Interviewer: The target is a GAF domain-containing protein from Bacteroidota.

Target sequence: MEEKYKLVYKRLEAMVSMEHDLIANMANVAALLHETFGWWWTGFYRVDGESLVLGPFQGPMACTRIPFGRGVCGTAWERRETIIVPDVEQFPGHIACSSLSRSEIVVPIFKDDAVVGVLDIDSKELSAFDQTDAIWLEKIVALL

Starting binder: RDISVERIVDFKSDDDDERLEAALKLIKKTLKEYGYEEVFDEVKKKMYIAFSNGAKYVVDLQIKKSENTFIFIRVEWKDGKLYLMMKVVEA

This is the structural model for those sequences.
């Protein structure tokens, strides 16, 4: 697990040192994470006014907008912290963009101490994410 | 161990064959200098593909040398110069 993250991090660090466009880098982050770990859905949402708007992703079609404070993504934005959800059916106010999602991790992306987006990852398995994932995914989004 | 290299040479041509030849020459020299010349044939093939697909002034290549070694090459032609960036990532 951590060895996969270590190599993924180093590859992404090399890439973002060469390419500086946010959308391009988000696309490659989602692609590499999805290829490496095989999660059901891996993608980004970007802050646009009072909602998160869908950014680059891998996986099935998803919700295009999520209001501030709503769902796991909106909660991560509001709380300014990583949210690990072992079972999405037990999360109050969960927004079901995919019927096959069972667990989720959402990591906020900061610029100048403001949340500018989130990395959202969904698994078809319960309890797919833990603190090791949170630590590495936070390092990865900090590259952006 | 990780490697990070940048090379810059003067280059003032918009001709595709000249751009490709100059880039391949610079890449080959750099790969040889750092002990990675065995990947040059793959790089050459990918450069030809990029140009046949309409590459303009930026080409990015990613080479998987092994399960634990990846080589990133970016070539850019701008402002009368040819830029090469190469990074080798090892786990």
């Amino acid at each position: 697990m951590e060895e996969k993250y270590k190599l993924v991090y180093k590859r992404l660090e090399a890439m973002v040192s060469m390419e500086h466009d946010l959308i391009a880098n988000m696309a490659n982050v989602a692609a590499l994470l999805h290829e490496t770990f095989g999660w059901w859905w891996t993608g980004f949402y970007r802050v646009d006014g009072e909602s998160l708007v869908l950014g680059p992703f891998q996986g099935p079609m998803a919700c295009t907008r999520i209001p501030f404070g709503r769902g796991v993504c909106g909660t991560a934005w509001e709380r300014r912290e990583t949210i690990i959800v072992p079972d999405v059916e037990q999360f109050p106010g969960h927004i079901a963009c995919s019927s096959l999602s069972r667990s989720e991790i959402v990591v906020p992306i900061f610029k100048d101490d403001a949340v500018v987006g989130v990395l959202d990852i969904d698994s078809k398995e319960l309890s797919a994410f833990d603190q090791t994932d949170a630590i590495w995914l936070e390092k990865i989004v900090a590259l952006l | 161990r990780d490697i990070s290299v940048e090379r810059i040479v003067d280059f003032k041509s918009d001709d595709d064959d000249e751009r490709l030849e100059a880039a391949l020459k610079l890449i080959k020299k750099t790969l040889k200098e750092y002990g990675y010349e065995e990947v040059f044939d793959e790089v050459k093939k990918k450069m030809y593909i990029a140009f046949s697909n309409g590459a303009k002034y930026v080409v990015d290549l990613q080479i998987k040398k092994s399960e634990n070694t990846f080589i990133f090459i970016r070539v850019e032609w701008k402002d009368g110069k040819l830029y090469l960036m190469m990074k080798v990532v090892e786990a």

Structures and outcomes alike are computed predictions, with nothing measured in a lab.

The first design is p.Lys87Gln, on the binder's fourth strand, where the lysine rests against the target's Ala14 and Met18. Would that be a predicted upgrade for binding?

Designer: No, a downgrade. The complex has no reliable predicted arrangement, so there are no new contacts to read. Lysine's long hydrocarbon stem, its charge or both may matter here.

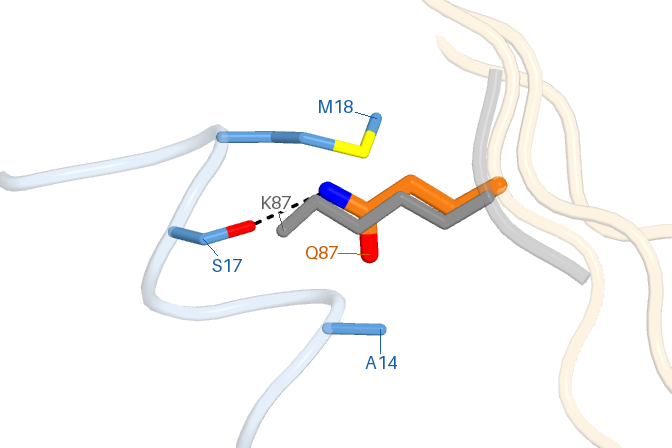
Mutation p.Lys87Gln near Ala14, Ser17 and Met18, with the old side chain gray, the new one orange and target residues blue. The close-ups each come from a single predicted structure, whose polar contacts are dashed; the discussion ignores those that don't recur across predictions.

Interviewer: The binder's Phe70, on strand three, lies against the target's Leu7 and Arg11. How does p.Phe70Leu stack up against the incumbent, still the starting design?

Designer: Behind it in predicted binding, and the binder cannot be placed with confidence. Leucine is hydrophobic too, but probably lacks the reach and broad face of the ring.

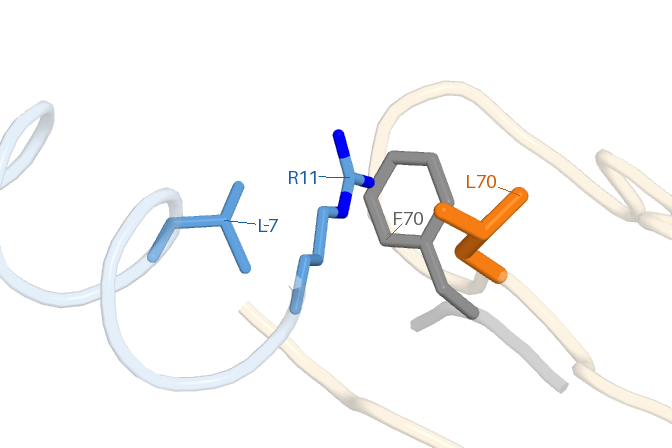
Mutation p.Phe70Leu with target residues Leu7 and Arg11.

Interviewer: Met85, on the binder's fourth strand, touches the target's Met18. True or false: with p.Met85Phe, predicted binding falls below the incumbent's.

Designer: True. Again no dependable binding position emerges. A rigid ring may fit poorly where a flexible chain could adapt.

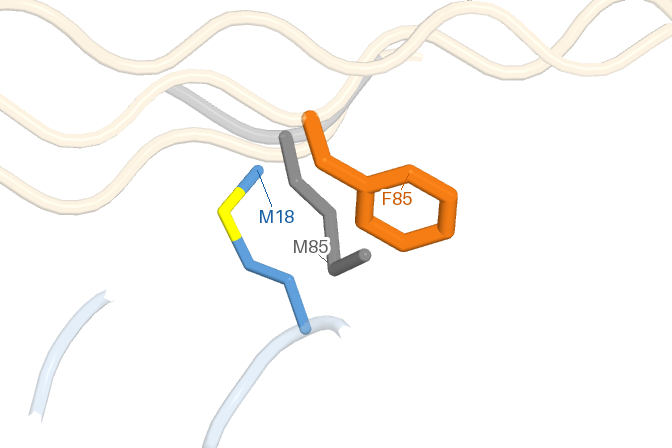
Mutation p.Met85Phe with target residue Met18.

Interviewer: Suppose someone swaps in p.Gln62Glu on strand two, where the binder's glutamine makes no lasting target contact. Is that an upgrade?

Designer: Yes, a predicted upgrade, and it becomes the incumbent. Glu62 forms a salt bridge with the target's Arg11. The side chain keeps about the same size, so the new negative charge is the likely cause.

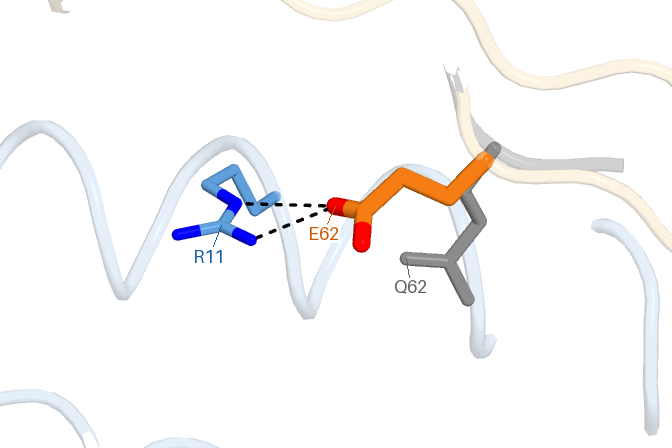
Mutation p.Gln62Glu with target residue Arg11.

Interviewer: Asp2, in a binder loop, forms a salt bridge with the target's Lys10. How does p.Asp2Lys compare with the incumbent?

Designer: It is predicted to fall behind. Lys2 pairs with the target's Glu13 instead, and the binder's Ala91 loses touch with target Leu7. The new bridge apparently does not make up for what is lost.

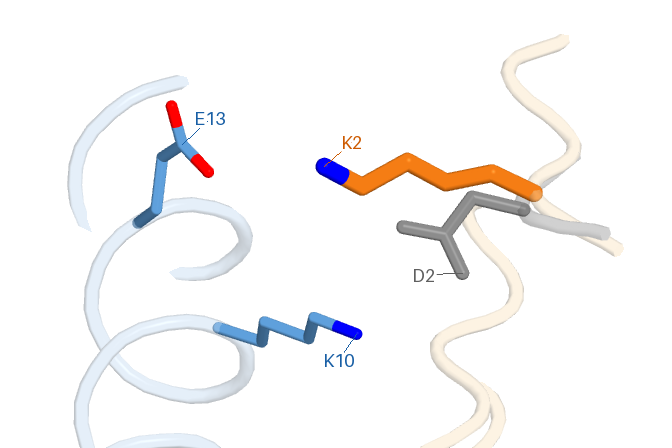
Mutation p.Asp2Lys with target residues Lys10 and Glu13.

Interviewer: In the incumbent, the binder's Lys87 touches the target's Ala14 and Met18 and also hydrogen-bonds to its Ser17. True or false: p.Lys87Leu weakens predicted binding.

Designer: True. The modelled complex is too uncertain to show contacts. Since leucine fails as glutamine does, a hydrophobic side chain alone seems no substitute for a long one with a charged tip.

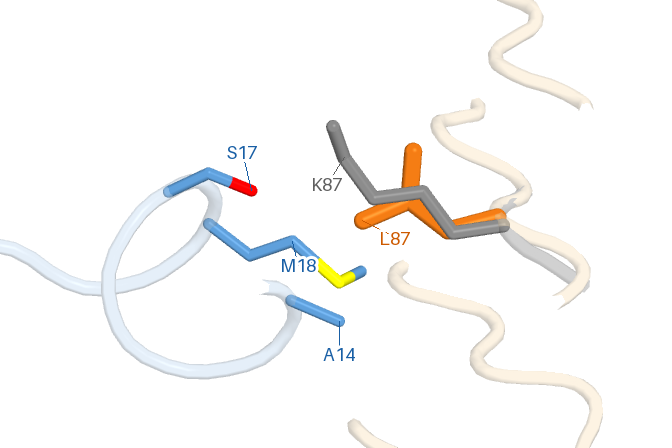
Mutation p.Lys87Leu with target residues Ala14, Ser17 and Met18.

Interviewer: The binder's Glu90, on strand four, makes a backbone hydrogen bond to the target's Lys10. Would p.Glu90Ser be an upgrade?

Designer: Yes, predicted binding improves, and the serine is carried forward. The backbone bond survives, and the neighboring Val89 gains contact with target Arg11. A smaller side chain may let the strand settle closer, though the serine's own contacts do not explain the gain.

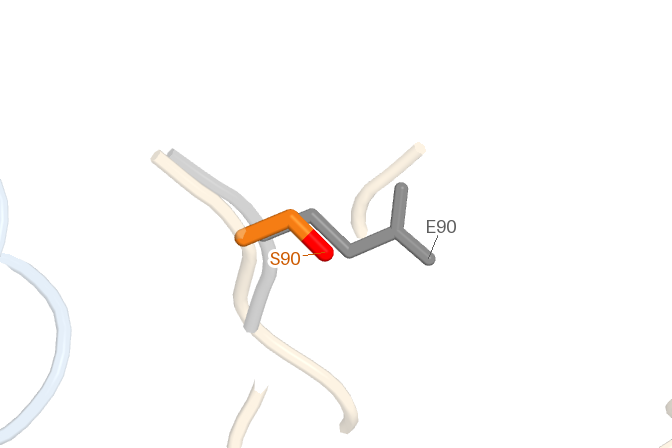
Mutation p.Glu90Ser, with no target residue near enough to be drawn.

Interviewer: With Ser90 in place, the binder's Asp2 still pairs with the target's Lys10. How does p.Asp2Lys stack up in this setting?

Designer: Far behind the incumbent in the prediction. Lys2 now only grazes the target's Glu13. It gives up the bridge to Lys10 for almost nothing, which may explain the larger loss.

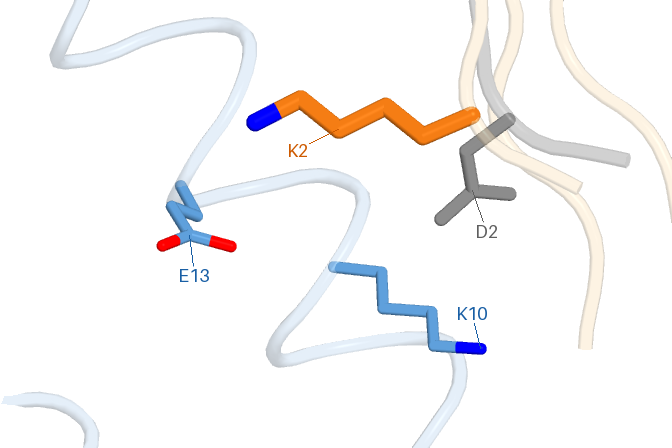
Mutation p.Asp2Lys in the Ser90 design, with target residues Lys10 and Glu13.

Interviewer: Ala91, the binder's last residue, sits in a loop against the target's Leu7. True or false: with p.Ala91Leu, the binder is expected to bind less well.

Designer: False; it is predicted to bind better, and this is the new incumbent. Leu91 keeps Leu7 and extends to the target's Glu3 and Lys6. Even charged residues have hydrocarbon stems, and leucine probably helps by covering those along with Leu7.

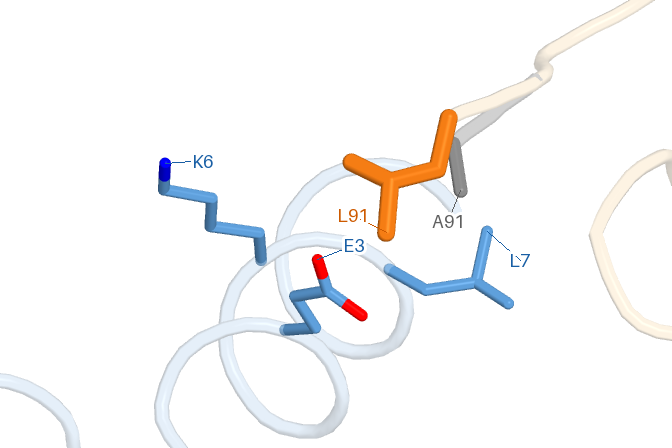
Mutation p.Ala91Leu with target residues Glu3, Lys6 and Leu7.

Interviewer: Suppose p.Leu91Asp replaces that leucine lying against the target's Glu3, Lys6 and Leu7. An upgrade?

Designer: No, a predicted downgrade. Asp91 still touches Leu7 but brings its negative charge close to Glu3, and the binder's Phe72 loses contact with target Met15. Repulsion and reduced hydrophobic cover are both plausible causes.

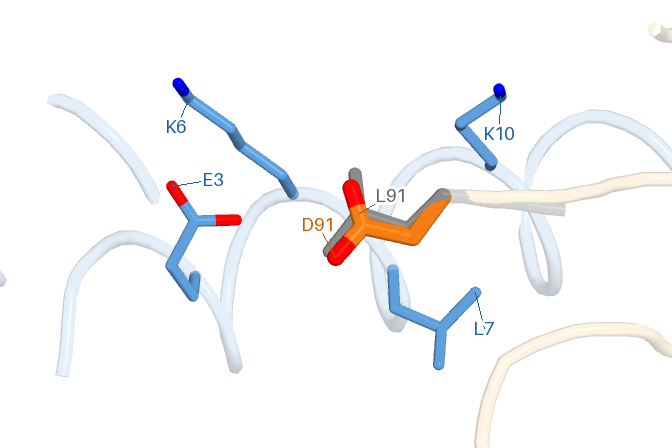
Mutation p.Leu91Asp with target residues Glu3, Lys6, Leu7 and Lys10.

Interviewer: The binder's Lys87 currently rests on the target's Ala14 and Met18. Where does p.Lys87Tyr stand against the incumbent?

Designer: Behind it in predicted binding. Tyr87 keeps both contacts and also touches the target's Ser17, so the contacts do not explain the loss. Glutamine, leucine and tyrosine all lack lysine's charge and its combination of length and flexibility, and these designs cannot separate those properties.

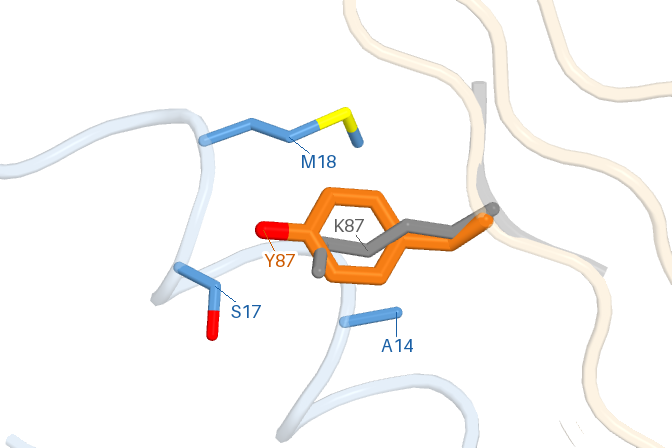
Mutation p.Lys87Tyr with target residues Ala14, Ser17 and Met18.

Interviewer: Phe72, on the binder's third strand, lies across the target's Arg11, Ala14, Met15 and Met18. True or false: p.Phe72Tyr lowers predicted binding.

Designer: False; predicted binding improves, and the tyrosine joins the incumbent. It preserves all that packing and adds a hydrogen bond to Arg11. The likely benefit is a hydroxyl that finds a partner while the ring keeps its role.

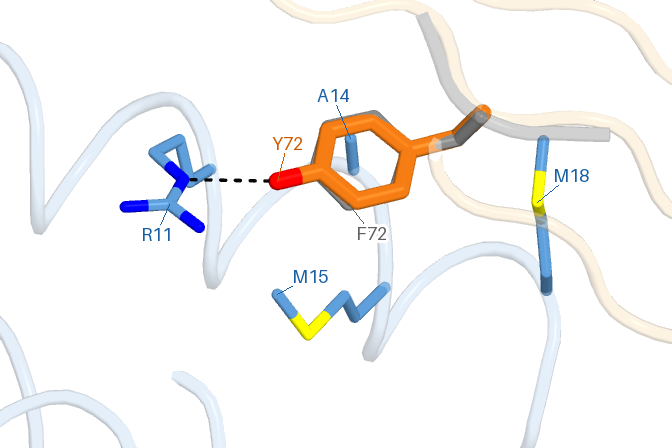
Mutation p.Phe72Tyr with target residues Arg11, Ala14, Met15 and Met18.

Interviewer: Ile49, in the binder's second helix, has no consistent contact with the target. Would p.Ile49Lys be an upgrade?

Designer: No, more of a wash in the prediction, so the incumbent stays. The lysine finds no steady partner either, which probably explains why so large a chemical change matters so little.

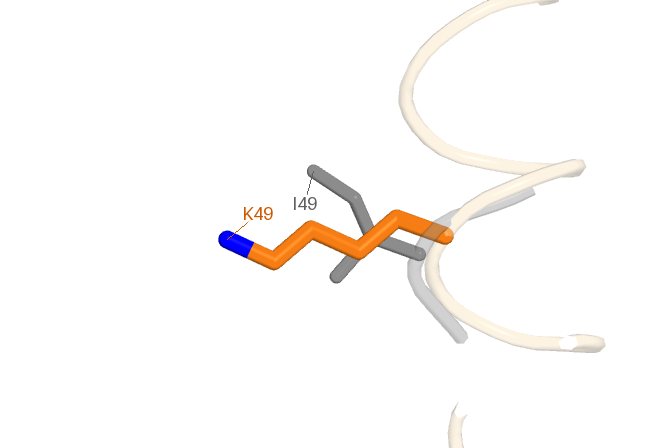
Mutation p.Ile49Lys, with no target residue near enough to be drawn.

Interviewer: The binder's Lys65, on strand two, also lacks a lasting target contact. How does p.Lys65Glu stack up?

Designer: Roughly level in predicted binding, and it is not kept. Unlike Glu62 on the same strand, Glu65 forms no salt bridge with the target. Added negative charge seems to help only where it can reach a partner.

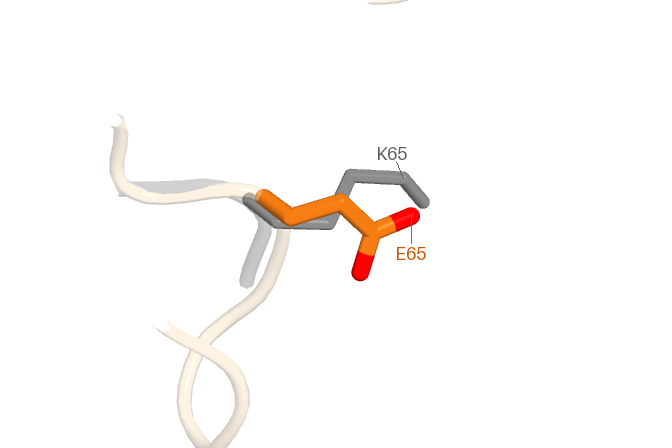
Mutation p.Lys65Glu, with no target residue near enough to be drawn.

Interviewer: The binder's Leu91 still covers the target's Glu3, Lys6 and Leu7. True or false: p.Leu91Glu is expected to bind less well than the incumbent.

Designer: True. Glu91 touches Lys6 and Leu7, loses Glu3, and reaches the target's Lys10, with which it forms a salt bridge. That bridge apparently cannot replace leucine's hydrophobic packing.

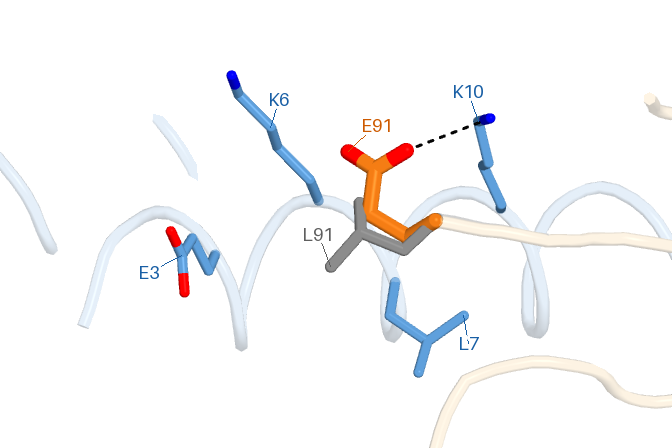
Mutation p.Leu91Glu with target residues Glu3, Lys6, Leu7 and Lys10.

Interviewer: Suppose someone makes p.Met85Gln, where the binder's methionine leans on the target's Met18. Is that an upgrade?

Designer: No, predicted binding is about the same, and methionine stays. Gln85 still touches Met18. Given the loss with phenylalanine in the starting design, a slim, flexible shape may matter more here than hydrophobicity.

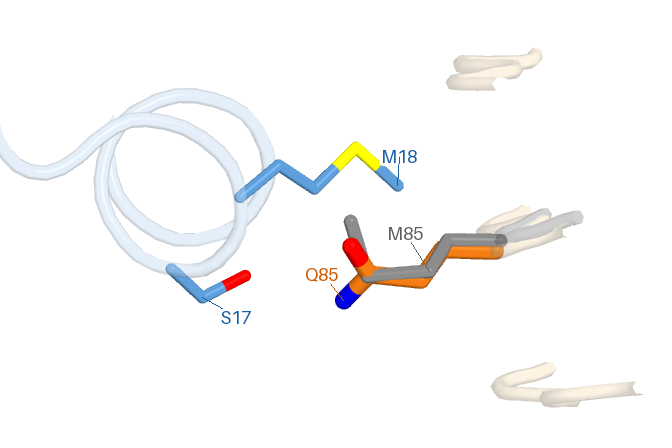
Mutation p.Met85Gln with target residues Ser17 and Met18.

Interviewer: How does p.Leu91His compare, again replacing the binder's leucine against the target's Glu3, Lys6 and Leu7?

Designer: It trails the incumbent in predicted binding. His91 hydrogen-bonds to Glu3 and still touches Lys6 and Leu7. With aspartate, glutamate and histidine all behind leucine, this patch seems to favor nonpolar bulk even over new polar bonds.

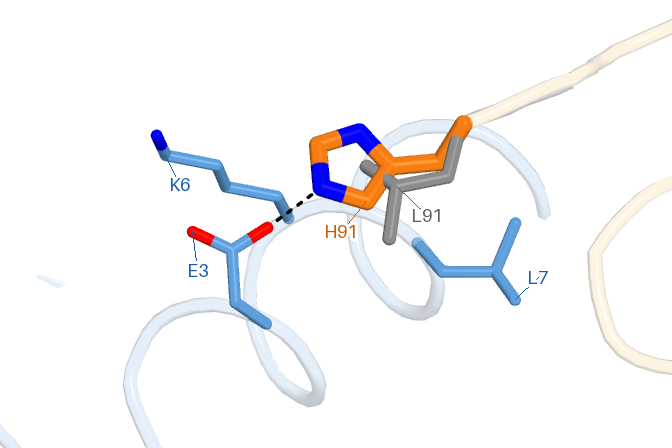
Mutation p.Leu91His with target residues Glu3, Lys6 and Leu7.

Interviewer: Which design comes out best overall?

Designer: The one carrying p.Gln62Glu/p.Phe72Tyr/p.Glu90Ser/p.Ala91Leu. It is predicted to bind far better than the starting design, and its interface is modelled with confidence.

Final binder: RDISVERIVDFKSDDDDERLEAALKLIKKTLKEYGYEEVFDEVKKKMYIAFSNGAKYVVDLEIKKSENTFIYIRVEWKDGKLYLMMKVVSL

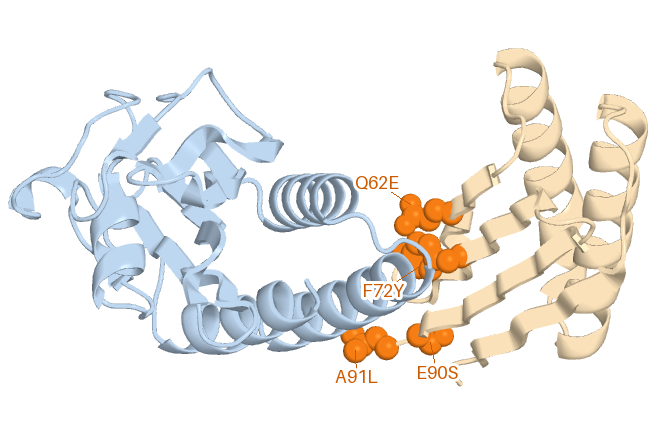
The whole final complex, with the target pale blue, the binder pale orange and side chains that differ from the start as orange spheres.

Interviewer: What does this target want from a binder?

Designer: The predictions favor a binder whose strands cover the target's helical surface from Glu3 to Met18. They favor aromatic rings in the middle: the binder's Phe70 over Leu7 and Arg11, and Tyr72 over Ala14, Met15 and Met18 with a hydrogen bond to Arg11. They also favor acidic partners for the target's positive charges, with Asp2 paired to Lys10 and Glu62 to Arg11.

On the binder's last strand and tail, the preference is for a flexible side chain at 85, lysine at 87, a small serine at 90, whose backbone bonds to target Lys10, and a hydrophobic leucine at 91. The binder's Arg74 touches target Met18 and pairs with Glu19, and its Val89 rests on Lys10 and Arg11, though neither is varied here.

The predictions argue against a positive charge at binder position 2, trading the ring at 70 for leucine, adding a ring at 85, replacing Lys87, or putting a polar residue in place of Leu91, even one that gains a salt bridge or hydrogen bond.